Student: How does a nanobody grip a site where aromatic side chains sit among acids and bases, burying the rings without stranding a charge? The target is a thiol-disulfide isomerase/thioredoxin from Actinomycetes.

Target sequence: MTPRLQLMTREGCHLCEEAAATLAQLAAEAGLEPPESIDVDADPETQAEFGDRVPVVLLDGREHSYFAVDVPRLRRDLG

Starting nanobody: QVQLVESGGGLAQAGGSLRLSCAASGRTSSIITIAWFRQPPGKEREFVAAGSWRGDGAYYADSVKGRFTISRDNAKNTVYLQMNSLKPEDTAVYYCAASSRPGSDYISDYDYWGQGTQVTVSS

Computed backbone of the complex, before any changes:
Amino acid sequence: MTPRLQLMTREGCHLCEEAAATLAQLAAEAGLEPPESIDVDADPETQAEFGDRVPVVLLDGREHSYFAVDVPRLRRDLG
Amino acid sequence: QVQLVESGGGLAQAGGSLRLSCAASGRTSSIITIAWFRQPPGKEREFVAAGSWRGDGAYYADSVKGRFTISRDNAKNTVYLQMNSLKPEDTAVYYCAASSRPGSDYISDYDYWGQGTQVTVSS
């Protein structure tokens, strides 16, 4: 089972920690599986694509927002 | 309310440099993303760069990556666009934009806009 929500994240990134907490709360509110966290530094292609923009939120495999969770838009898209 | 005032535009030679400034005032604590857009003559406004207001993240359009750098001075609530290796194609009105939403390339996602500053690059 692949969670609908994924978060591109990095160790030591405070904004990534904030985004992870927010995303977990929204997933729970929507009755979804917990979001998957992906460490961008574990894979060179992921680091090149997302590393400068973490945290990056994906919804259903598509980039949804970067720098933070777009809470109002994500709630609309999950509803 | 957020107000944005751009400065630093002007005339440059190809290969030259300019630094644009965007001073933010008002309820700046609500800003999540600040960005630069530009409108070349006869074309629609296009994305240039976005920066995280609270973090170090930045994202650039392919046409400017490696030549332009976004930065900020938190003490002055000011964002900069350092433009190096300028080309005639960089000629445009440059706009600073801010959003209480996360980073985006889309004009419609930005709630606050400056008046724009003209950059002209001659060959």

Tutor: The structures and binding changes here are all computed, with nothing measured in a lab. Numbering runs sequentially along each chain, without an antibody scheme. Initially, the binder's CDR1 touches target Phe67, CDR2 reaches from Leu15 and Glu18 to Asp52, Arg53, Tyr66 and Phe67, and CDR3 lies along Ser65 to Asp70.

Student: What does the first round, R101D, do?

Tutor: Predicted binding is reduced. Arg101 in CDR3 forms a salt bridge with target Asp70, and with aspartate no reliable complex emerges. Two acids facing each other probably repel. The starting design remains the current lead.

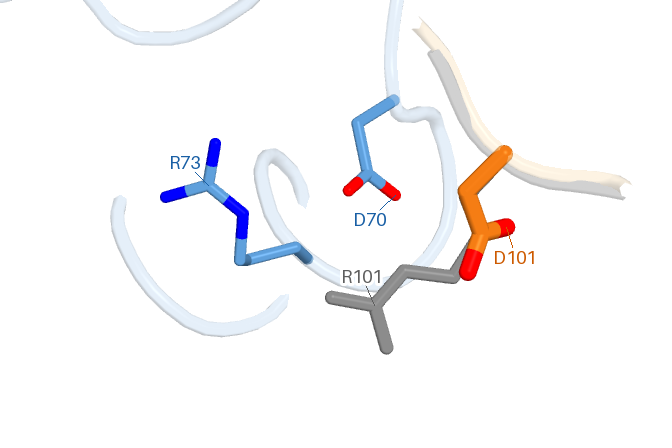
R101D near target Asp70 and Arg73, with the old side chain gray, the new one orange and target residues blue. Only one of the repeated predictions is pictured each time, with dashes for its possible hydrogen bonds; some don't hold up in repeat predictions, and the text doesn't count them.

Student: And G103R?

Tutor: That swap is expected to hurt. Gly103 in CDR3 hydrogen-bonds to target Tyr66, backbone to backbone. The arginine variant cannot be placed confidently, perhaps because so close an approach leaves little room for a side chain.

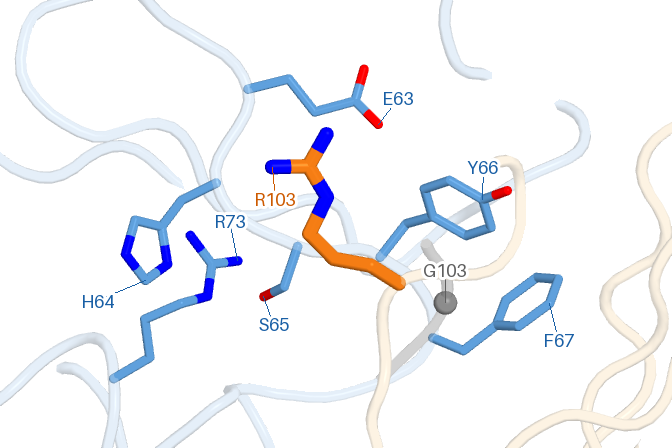
G103R beside target Ser65, Tyr66 and Phe67.

Student: What about P102A?

Tutor: Predicted affinity rises sharply, making this the current lead. Pro102 in CDR3 rests against target Ser65, Ala68 and Asp70, and alanine keeps the latter two. Binder Ala50 now meets target Tyr66, and binder Arg101 reaches Pro72, although binder Asp109 comes near the like-charged Asp70. Removing proline's ring may let the loop settle better.

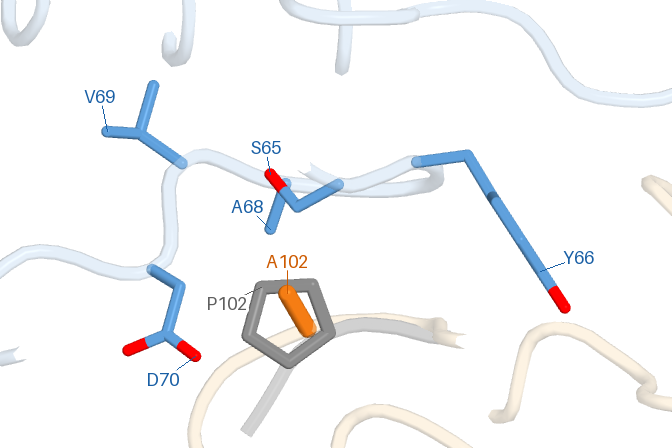
P102A with target Ser65, Ala68 and Asp70.

Student: How does Y59D fare?

Tutor: Predicted affinity falls. Tyr59 in CDR2 lies against target Arg53 and Tyr66. Aspartate keeps both contacts, adding a salt bridge to the first and a hydrogen bond to the second, so the contacts don't explain the loss.

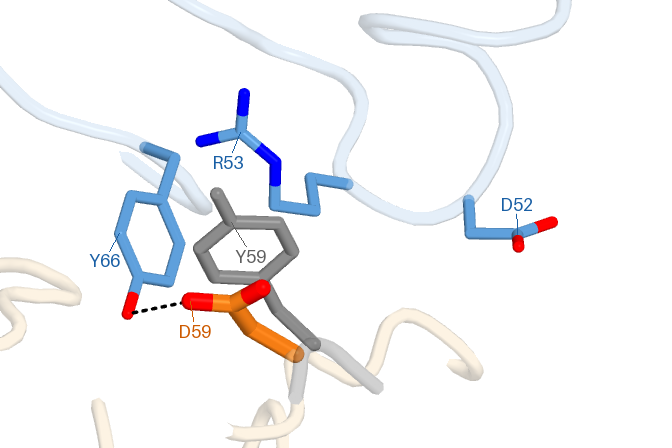
Y59D beside target Arg53 and Tyr66.

Student: What does R101D do with Ala102 in place?

Tutor: Predicted binding is greatly reduced. The binder gives up an arginine that touches target Pro72 and pairs with Asp70, and its placement becomes uncertain. Repulsion is again plausible.

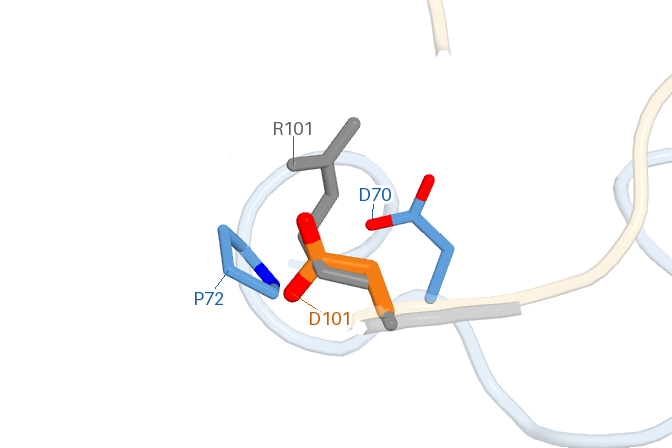
R101D with target Asp70 and Pro72.

Student: And I32L, R101A and Y110K together?

Tutor: They are expected to hurt badly, and no dependable complex results. Ile32 in CDR1 only grazes target Ala68, as Tyr110 in CDR3 does Tyr66. Losing Arg101's bridge to target Asp70 is a likely cause, but this round cannot separate the swaps.

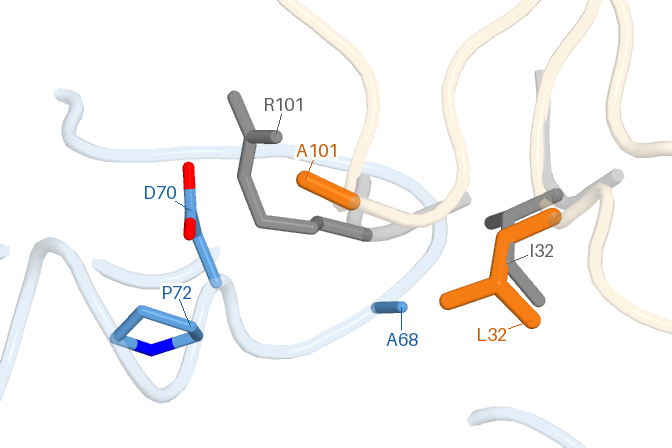
R101A and I32L near target Ala68, Asp70 and Pro72.

Student: What happens with D109Q?

Tutor: Predicted binding is reduced. Asp109 in CDR3 sits near target Asp70 but also forms a salt bridge with Arg73. Glutamine touches and hydrogen-bonds to Arg73 instead. In this setting, the lost charge pair may outweigh the relief from repulsion.

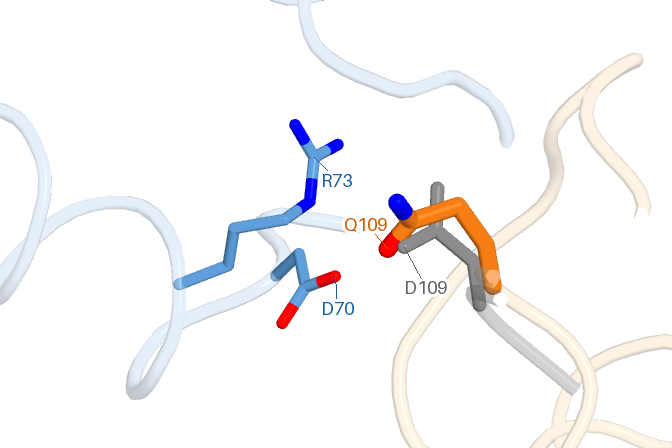
D109Q with target Asp70 and Arg73.

Student: And S104F?

Tutor: Predicted affinity falls steeply. This CDR3 position keeps its backbone hydrogen bond to target Tyr66, and the ring adds contact with Asp70. However, target Arg73 loses its bridge to binder Asp109 and ends up near binder Arg101. The bulk seems to disturb the surrounding charges.

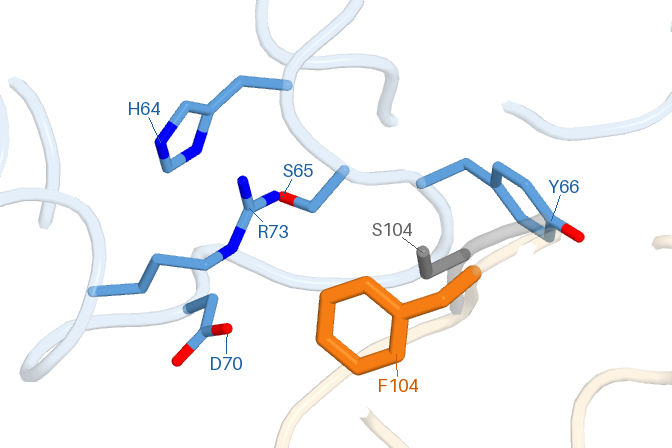
S104F among target Tyr66, Asp70 and Arg73.

Student: What does A58T bring?

Tutor: Predicted binding is improved, and Thr58 joins Ala102 in the current lead. Either residue at this CDR2 position pairs its backbone with that of target Asp52. The only new feature is binder Asp105 approaching target Glu63, another acid, which leaves the gain unexplained.

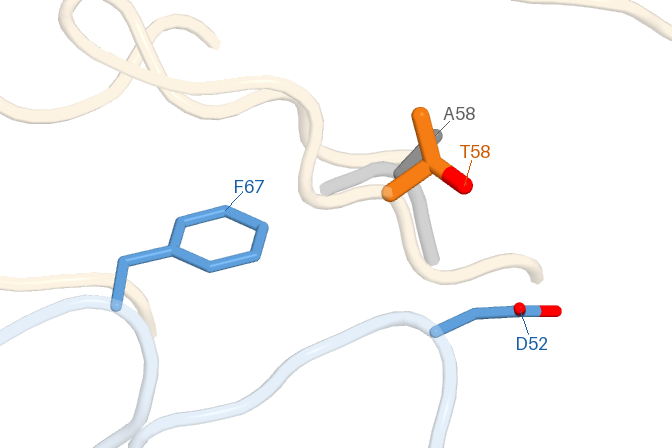
A58T near target Asp52 and Phe67.

Student: How about S52V, Y59F and G103I?

Tutor: Predicted binding is much reduced, with no trustworthy arrangement. In the current lead, binder Ser52 touches target Phe67, Tyr59 touches Arg53 and Tyr66, and Gly103 bonds to Tyr66's backbone. Crowding at 103 would fit the G103R result, though any of these swaps could contribute.

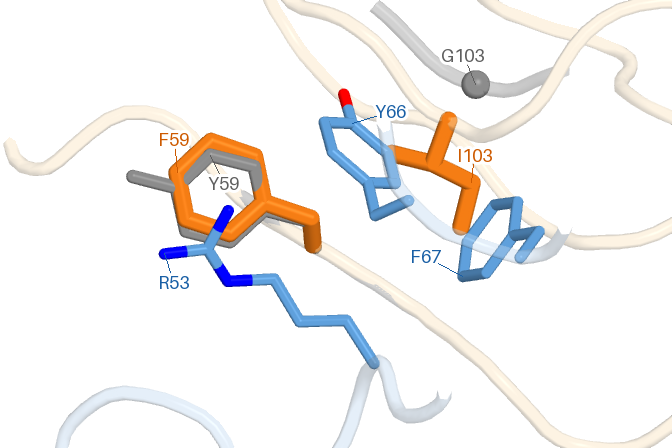
Y59F and G103I, laid onto the earlier design's pose, with target Arg53, Tyr66 and Phe67.

Student: What about I32E, Y59D and D109Q?

Tutor: Together they are expected to help, and all three enter the current lead. Binder Glu32, like isoleucine, just brushes target Ala68. Asp59 keeps the contacts with target Arg53 and Tyr66 and adds a hydrogen bond to Tyr66. Gln109 hydrogen-bonds to both target Asp70 and Arg73, as an amide can donate and accept. Binder Asp105 also leaves target Glu63. Two of these swaps lose individually in an earlier lead, so context seems to matter, and this round credits none alone.

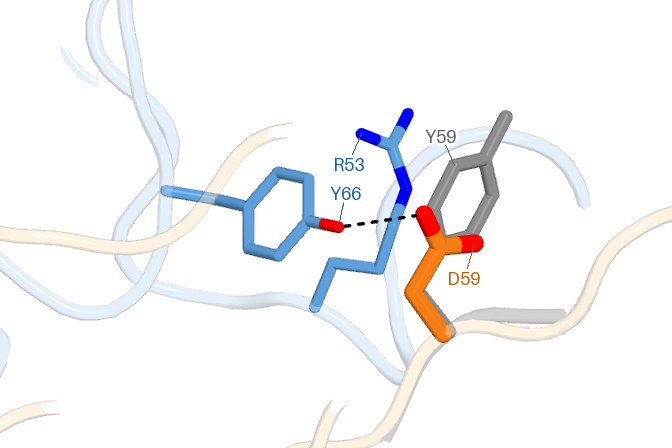
Y59D against target Arg53 and Tyr66.

Student: And S104K?

Tutor: Predicted affinity falls. Lysine touches target His64 but loses serine's backbone hydrogen bond to Tyr66. Binder Ala50 and Asp105 also let go of Tyr66, while target Arg73 loses its bond to Gln109 and lies near binder Arg101. As with phenylalanine, a larger residue apparently unsettles its neighbours.

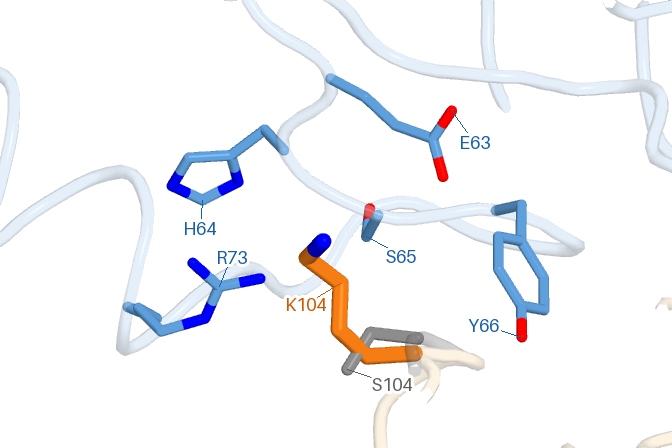
S104K among target His64, Tyr66 and Arg73.

Student: What does R54G do?

Tutor: It is expected to hurt considerably. Arg54 in CDR2 lies against target Leu15 and forms a salt bridge with Glu18, its hydrocarbon stem and charged tip suiting that helix. Glycine loses the bridge and hardly reaches Leu15.

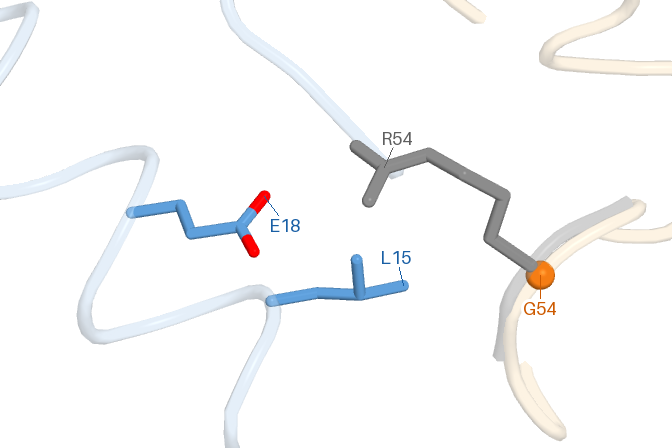
R54G beside target Leu15 and Glu18.

Student: And R54P, T58S and D59Y in one round?

Tutor: Predicted affinity drops sharply, leaving no reliable complex. Proline cannot replace arginine's bridge to target Glu18 and may distort CDR2. Binder Thr58, bonded to target Asp52, and Asp59, bonded to Tyr66, change too, so the blame cannot be assigned.

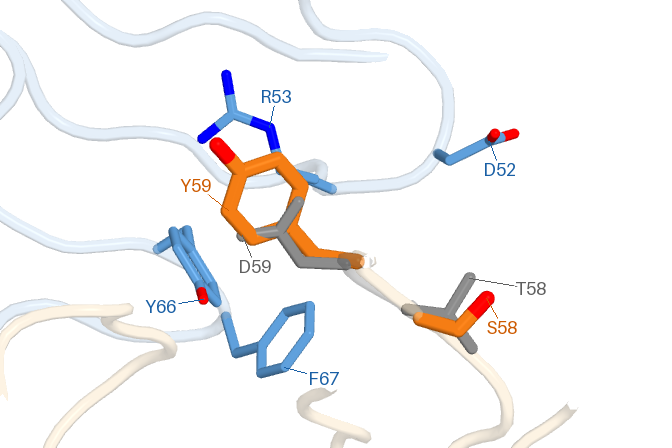
D59Y and T58S, laid onto the earlier design's pose, with target Asp52, Arg53 and Tyr66.

Student: What about D59Y alone?

Tutor: Predicted binding is greatly reduced. Tyrosine still rests on target Arg53 and Tyr66, but the hydrogen bond to Tyr66 disappears, as does binder Gln109's bond to Asp70. Aspartate is therefore favored in this background, reversing the earlier preference, possibly because those bonds support each other.

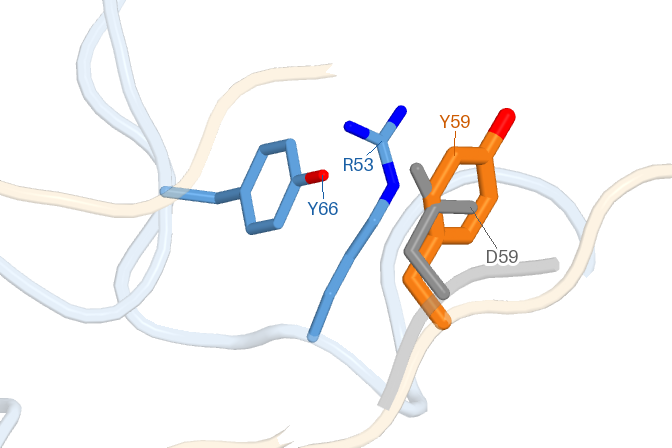
D59Y with target Arg53 and Tyr66.

Student: And T58A?

Tutor: Predicted affinity falls, so threonine stays. The backbone bond to target Asp52 persists, and binder Asp59 even gains a salt bridge with Arg53. Again the contacts don't account for threonine's advantage.

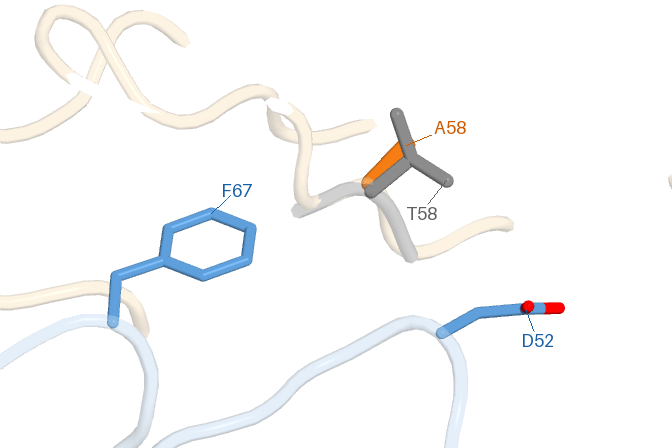
T58A near target Asp52 and Phe67.

Student: Which design is best overall?

Tutor: The one carrying I32E, A58T, Y59D, P102A and D109Q, with a confidently modelled interface and predicted binding far above the start.

Its sequence: QVQLVESGGGLAQAGGSLRLSCAASGRTSSIETIAWFRQPPGKEREFVAAGSWRGDGTDYADSVKGRFTISRDNAKNTVYLQMNSLKPEDTAVYYCAASSRAGSDYISQYDYWGQGTQVTVSS

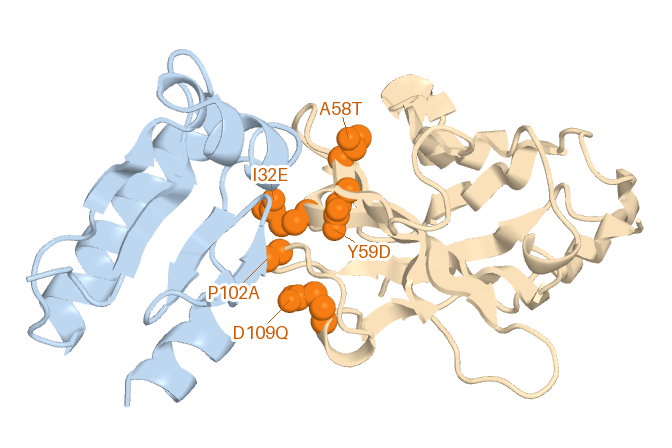
The whole final complex, target pale blue and binder pale orange, with side chains that differ from the start as orange spheres.

Student: So what does this target want from a binder?

Tutor: The predictions favor two binder arginines, Arg54 against target Leu15 and Glu18, and Arg101 against Asp70 and Pro72. Binder Thr33, Ala50 and Ser52 cover the target's Tyr66 and Phe67. Small CDR3 residues are preferred, with Ala102 against target Ala68, and Gly103 and Ser104 making backbone hydrogen bonds to Tyr66. Threonine beats alanine at binder position 58. The hydrogen-bonding Asp59 and Gln109 are favored together alongside Glu32 and Thr58, though neither helps alone in the earlier lead.

The predictions argue against removing either arginine, keeping proline at 102, or adding bulk at 103 or 104. They also warn against trusting an extra salt bridge, since both variants that gain one to target Arg53 lose predicted affinity.